Tuning a nanobody against a DUF3558 domain-containing protein

This site on a DUF3558 domain-containing protein from Actinokineospora posed a problem of mixed chemistry. Arginines and lysines lay alongside aspartates, aromatic rings and aliphatic side chains, so a binder had to accommodate both charges and nonpolar surface within a single footprint. All structures and effects described here came from a structural model and are plausible predictions that have not been checked by experiment.

Target sequence: MSTTATTPVAAIDPCEWLPDSVVRELEITTPARPKKLKAGASCRWRAEKPVIADSFSIDITYYQDRGLTDFKGDQPRTPVRVGQHEGFQTLDDSKTGCVVALGLTDTSSVDIYVLGGPESQWCATANTVANQVESKVP

Starting nanobody sequence: EVQLVESGGRLVRTGGSLRLSCAASGSPVEDYYVGWFRQAPGKEREVVALINDGDDETWHADFVKGRFTISRDNAKNTVYLQMNSLKPEDTAVYYCAAREGPLSLFYWGQGTQVTVSS

Backbone model:
């Protein structure tokens, strides 16, 4: 019988998933900004550039109740595999950025959303981040 | 969930200015990715501008850069579109929409008509 109730929290904090080396490589200029979701957690980083068109943000979002088949959107999906995780790459419906989504279980997932910056870099950046976080997702 | 009501659309002259409002209720608008979209007769709906949840980062379509600015007032739970240097090709129904993530469905307002005369 336990004498102390330890809150068994699998604290999911995507802000801990992006290594400092990647932050430097991507020239991130802001602190990691956490956000709690009803059923998940998210973290945002920004690279502010002198030209606004070159500035971008990166969101890493964990979805506790969204598997790969639950994602919406009407842009073409390219299958991807990152480590042991299957997923896809797609543009968002507004064509303002790139999403890489990875399935964790049948009902949970992570996506990486790169918004803004040069269009040629959207998906490259999203995939770089996906490769870094894959070993850290639950 | 969140409900959105647009207002402010009207007839304006070429070169004029107009501010559209998107009043949100049911949830804090700052918790959503919010965008302005427009649809001209016979054309597909297209994104005009987006504002990120929480941090006020914005994106604007190339065809409106330098002329339109999206913004948010959290105290009023309202998102705005400031439209300057209006052109006849800006004539459209303008919609406000909110979503929880980039691959989530949007919650749409009913739209507000903007007409730009020569």
């Amino acid at each position: 019988m336990s004498t102390t109730a330890t809150t068994p929290v699998a604290a999911i904090d995507p802000c801990e998933w992006l290594p400092d080396s990647v932050v430097r490589e991507l020239e991130i200029t802001t602190p990691a900004r956490p956000k709690k979701l009803k059923a998940g957690a998210s973290c945002r980083w920004r690279a502010e550039k002198p030209v606004i068109a070159d500035s971008f943000s990166i969101d890493i979002t964990y979805y506790q109740d969204r598997g790969l088949t639950d994602f919406k959107g009407d842009q073409p999906r390219t299958p991807v595999r990152v480590g042991q995780h299957e997923g896809f790459q797609t543009l968002d419906d507004s064509k303002t950025g790139c999403v890489v989504a990875l399935g964790l279980t049948d009902t949970s997932s992570v996506d990486i959303y790169v918004l803004g910056g040069p269009e040629s870099q959207w998906c490259a950046t999203a995939n770089t981040v996906a490769n870094q976080v894959e070993s850290k997702v639950p | 969930e969140v409900q959105l009501v647009e207002s402010g659309g009207r007839l304006v002259r070429t070169g004029g200015s107009l501010r559209l409002s998107c009043a949100a209720s049911g949830s804090p608008v700052e918790d959503y990715y919010v965008g302005w979209f427009r649809q001209a007769p016979g054309k597909e709906r297209e994104v005009v501008a987006l504002i990120n949840d929480g941090d006020d980062e914005t994106w604007h379509a190339d065809f409106v850069k330098g002329r339109f600015t999206i913004s948010r007032d959290n105290a009023k739970n309202t998102v705005y579109l400031q439209m300057n240097s209006l052109k006849p090709e800006d004539t459209a129904v303008y919609y406000c929409a909110a979503r929880e993530g980039p691959l989530s469905l949007f919650y749409w307002g009913q739209g507000t008509q903007v007409t730009v005369s020569s």

Residues are numbered sequentially along each chain, with no antibody numbering scheme. Each mutant was built on and compared with the best design so far, called the template.

1. L105D, in CDR3, was predicted to be neutral. The leucine had rested against target K72, and the aspartate did the same without forming a salt bridge to it. Elsewhere, binder L103 gained packing against K72, while binder R99 lost its salt bridge to target D92. Placing an acid beside a lysine thus brought no net benefit, and the starting design remained the template.

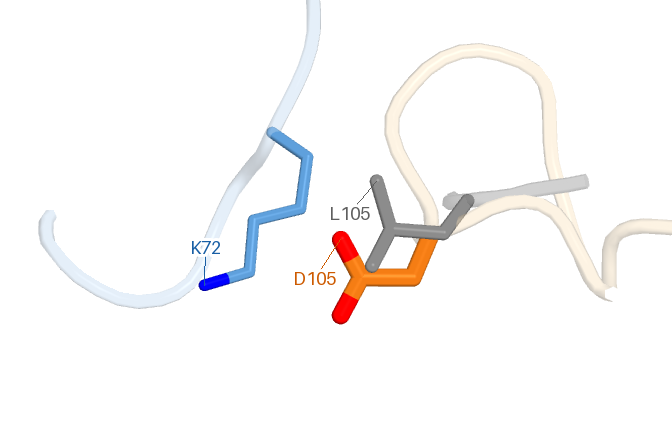
L105D beside target K72, with the old side chain in gray, the new one in orange and the target in blue. Here and below, any dashes link polar atoms that lie close in one sampled model; some don't hold up in repeat predictions, and the text doesn't count them.

2. P102M, also in CDR3, was predicted to weaken binding and was dropped. The proline had lain against target V99 and Y113, whereas the methionine could not be placed reliably. Both residues are nonpolar, so the proline's compact shape or its restraint on the loop backbone probably mattered.

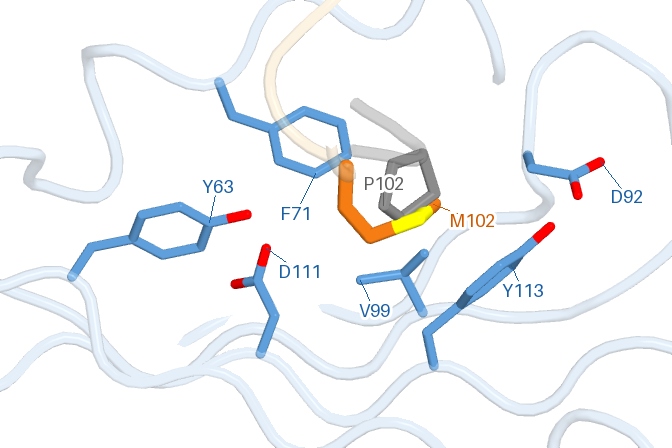
P102M among target Y63, F71, D92, V99, D111 and Y113.

3. D55E/G101W was predicted to leave binding about the same. In CDR2, D55 had formed salt bridges to target R33 and R44, but the longer glutamate kept only the link to R33. In CDR3, G101 had grazed target Y63, and the tryptophan found no lasting partner. Binder F37 gained contact with target S94, while binder P102 lost its packing against target V99 and binder S104 its hydrogen bond to target R66. Neither mutation was kept.

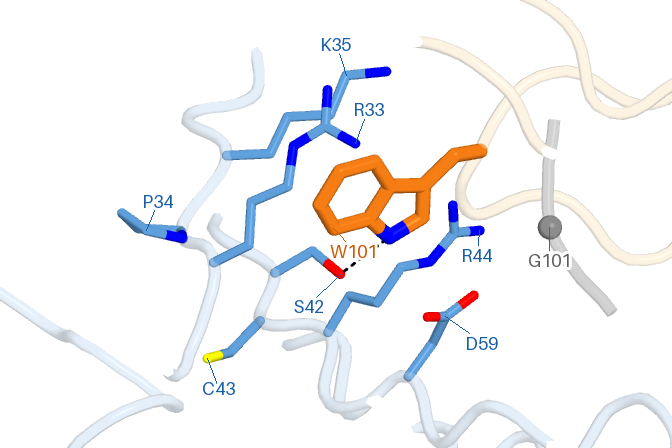
G101W, with the old binder laid onto the new pose and target residues including R33, K35, R44 and D59.

4. L50D, in CDR2, was predicted to be strongly deleterious and was rejected. The leucine had made only glancing contact with target S94 and T96, and the aspartate's position was uncertain. Such light contacts did not explain so large a loss. One possibility is that the mutation put a charge in a sheltered spot, where it gave up water without gaining a partner.

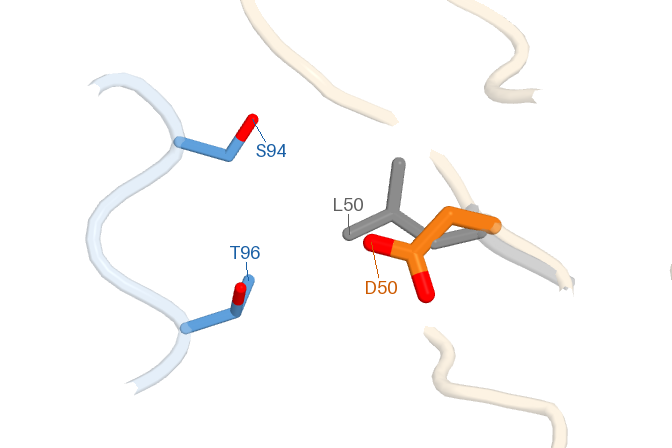
L50D near target S94 and T96, with the mutant laid onto the earlier design's pose.

5. For G101S alone, the predicted effect was neutral. The serine formed a hydrogen bond to target Y63, which the glycine had only skimmed. A new hydrogen bond often just replaces one made to water, which may be why this one brought no advantage. The template kept its glycine.

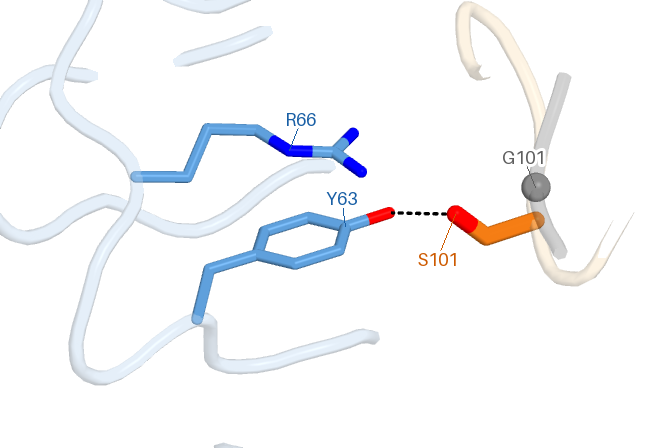
G101S with target Y63 and R66.

6. The P102R mutant was predicted to bind more weakly. The proline's contacts with target V99 and Y113 gave way to an arginine with no well-defined placement. A long charged side chain had now fared like the long nonpolar methionine, which pointed to shape or loop geometry more than to charge. P102 stayed.

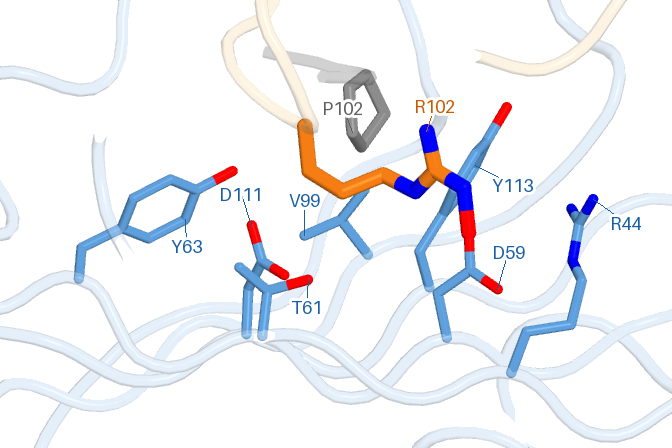
P102R among target residues including D59, Y63, V99, D111 and Y113.

7. Y33H, in CDR1, was predicted to make little difference and was not adopted. The tyrosine had hydrogen-bonded to target R44 and D59 and leaned on target Y113, whereas the smaller histidine scarcely reached R44 and D59. The tyrosine therefore seemed to contribute less than its contacts suggested.

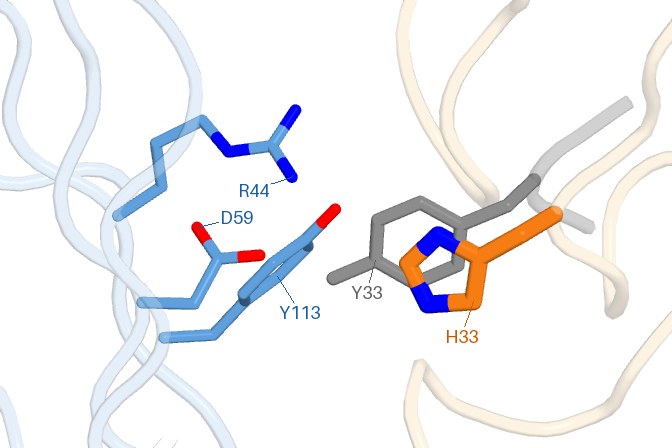
Y33H with target R44, D59 and Y113.

8. D53N, in CDR2, was predicted to strengthen binding. The aspartate had formed salt bridges to target K35 and R44 and a backbone hydrogen bond to R44, but it also sat close to the like charge of target D59. The asparagine hydrogen-bonded to K35 and packed against target L37. An amide of nearly the same size probably relieved the repulsion while remaining polar, and this apparently outweighed the lost salt bridges. This mutant became the template.

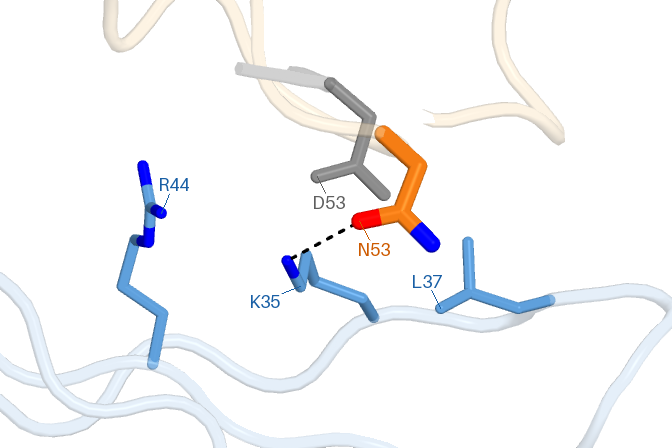
D53N with target K35, L37 and R44.

9. For E100L/P102Y, in CDR3, the predicted effect was strongly negative. Binder E100 had only brushed target A39 and R66, while P102 had sat against target V99 and Y113. Neither replacement could be positioned with any certainty. The result agreed with the earlier losses at position 102, although the share due to E100L could not be separated. Both mutations were discarded.

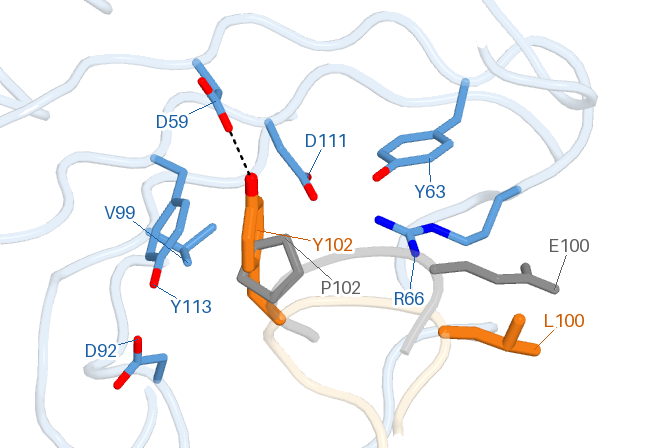
E100L/P102Y among target residues including Y63, R66, V99 and Y113.

10. N52S/E100Q was predicted to be neutral. In CDR2, N52 had both packed against and hydrogen-bonded to target R44. The serine kept the hydrogen bond, gave up the packing and also bonded to target K35. The glutamine settled against target K38, and binder D31 gained packing and a salt bridge with target K36. These rearrangements yielded no net gain, so the template was unchanged.

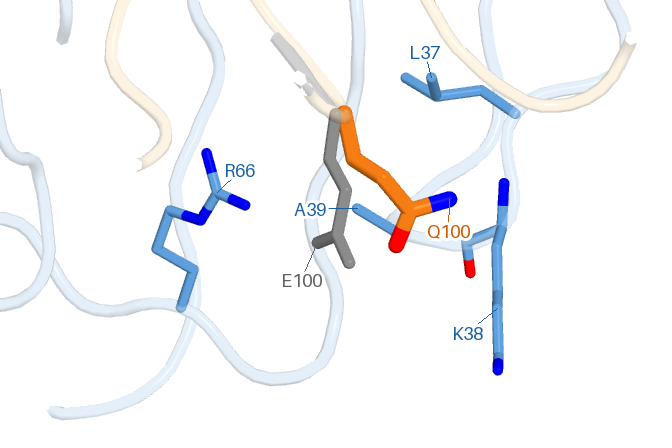
E100Q with target L37, K38, A39 and R66.

11. The Y33N/L103E mutant was predicted to bind more tightly. Binder L103 had nestled against target F71, F88, T90 and V99. The glutamate kept the F71 contact and the backbone hydrogen bond to target K72, and it added a salt bridge to target R66 along with packing and a hydrogen bond to target Y63. It also came near the like charge of target D111, and binder S104 lost its bond to R66. At binder position 33, the asparagine gave up the tyrosine's contacts with target D59 and Y113 and only grazed target K35. The glutamate's new polar partners offered a plausible explanation, but neither mutation was tested alone. Both entered the template.

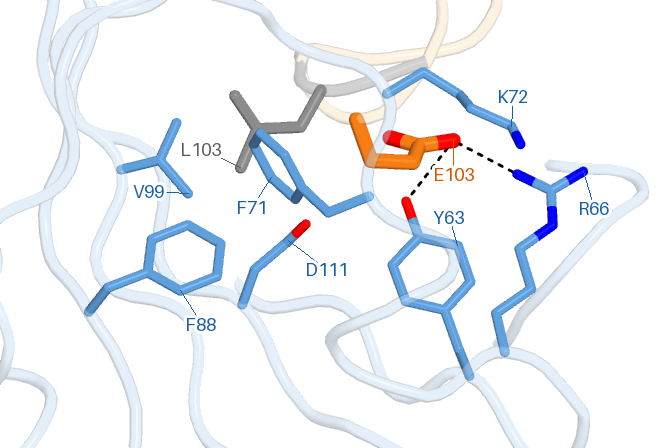
L103E among target Y63, R66, F71, K72, F88, V99 and D111.

12. N33Y/F106N was predicted to weaken binding greatly and was not kept. The restored tyrosine hydrogen-bonded to target K35 and D59. In CDR3, F106 had rested on target S94, but the asparagine made no persistent contact. Binder E57 gained a salt bridge to target R33, and binder E100 lost one to target R66. Because earlier templates had tolerated Y33, losing the phenylalanine was the likelier cause, though the pair could not establish that.

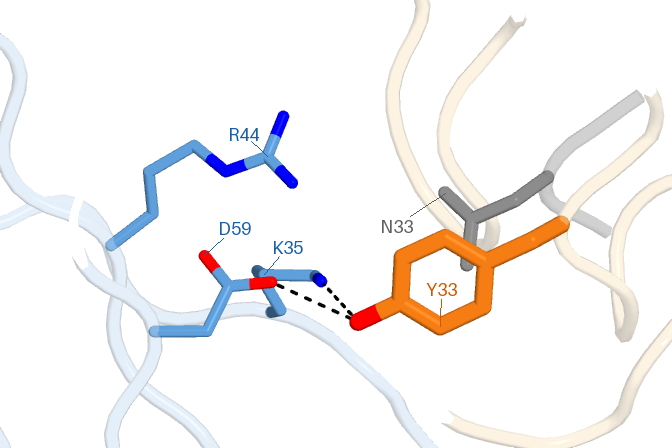
N33Y with target K35, R44 and D59.

13. D31E, in CDR1, had no appreciable predicted effect. Neither the template's aspartate nor the longer glutamate held a stable contact with the target, so the mutation preserved the charge and had little to disturb. D31 was retained.

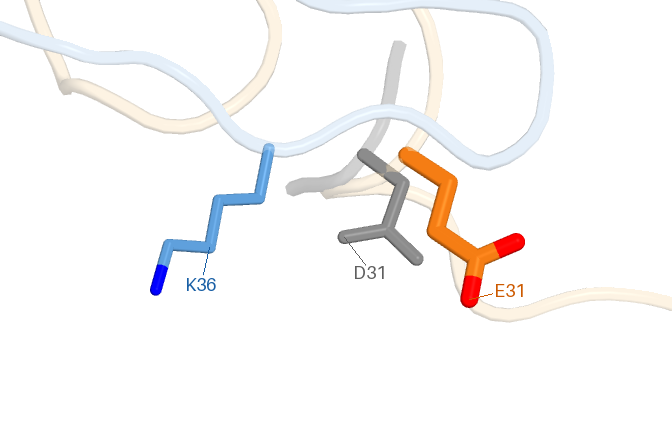
D31E with target K36.

14. The F106E mutant was predicted to bind far worse and was set aside. The phenylalanine had packed against target S94, and the glutamate had no dependable placement. This single mutation showed that position 106 was sensitive in its own right. Contact with a serine seemed too modest to explain the loss, so the ring may also have supported the CDR3 conformation, a role that neither glutamate nor asparagine would fill well.

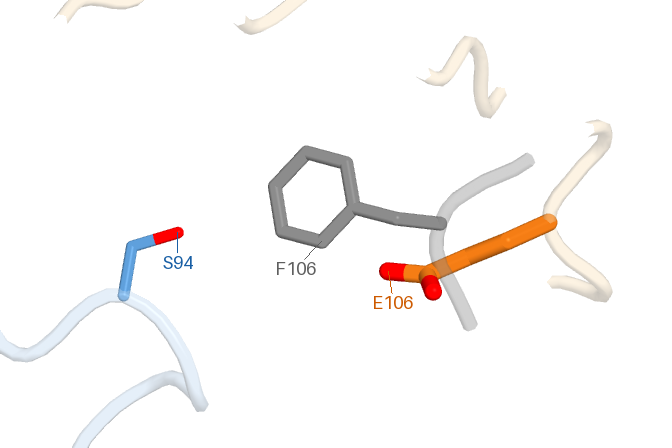
F106E beside target S94.

15. N52L was predicted to be beneficial. Like the asparagine, the leucine lay against target R44, whose aliphatic stem can suit a nonpolar neighbour. Binder V47 gained contacts with target S94 and T96, and binder W59 with target L115, although binder E100 lost its salt bridge to target R66. Serine at this position had brought no gain when paired with E100Q, so the leucine's nonpolar bulk may have helped this face of the nanobody settle more closely. The mutation was kept.

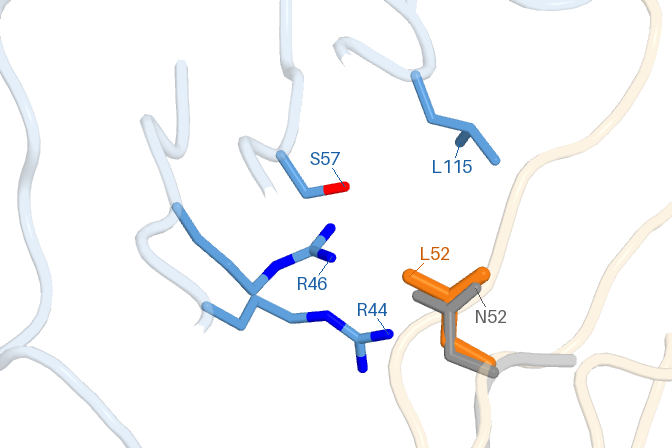
N52L with target R44, R46, S57 and L115.

The best design overall carried Y33N/N52L/D53N/L103E. It was predicted to bind far more tightly than the starting nanobody, and its interface was modelled with confidence.

Final nanobody sequence: EVQLVESGGRLVRTGGSLRLSCAASGSPVEDYNVGWFRQAPGKEREVVALILNGDDETWHADFVKGRFTISRDNAKNTVYLQMNSLKPEDTAVYYCAAREGPESLFYWGQGTQVTVSS

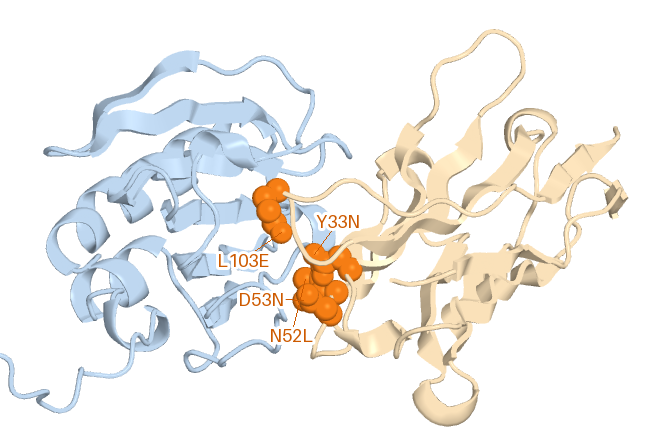
The final complex, with the target in pale blue, the binder in pale orange and the side chains of Y33N/N52L/D53N/L103E as orange spheres.

For this target, the predictions favored charges matched to their immediate surroundings. In the final CDR2, D55 paired with target R33 and R44, and E57 with target R46, yet binder position 53 did better as a neutral amide than as an acid near target D59. In CDR3, R99 paired with target D92, while E103, favored together with N33, engaged target Y63, R66 and F71 and the backbone of K72.

Among these polar contacts, the predictions favored well-fitted nonpolar side chains: leucine at binder position 52 against target R44, proline at 102 against target V99 and Y113, and leucine at 50 and phenylalanine at 106 over target T96 and S94, with binder F37, V47 and W59 covering the same patch. Binder positions 31, 55, 101 and 105 tolerated the mutations tried, without benefit. The changes to avoid were an acid at position 50, a charged or probably any polar replacement for F106, and a long or bulky side chain in place of P102.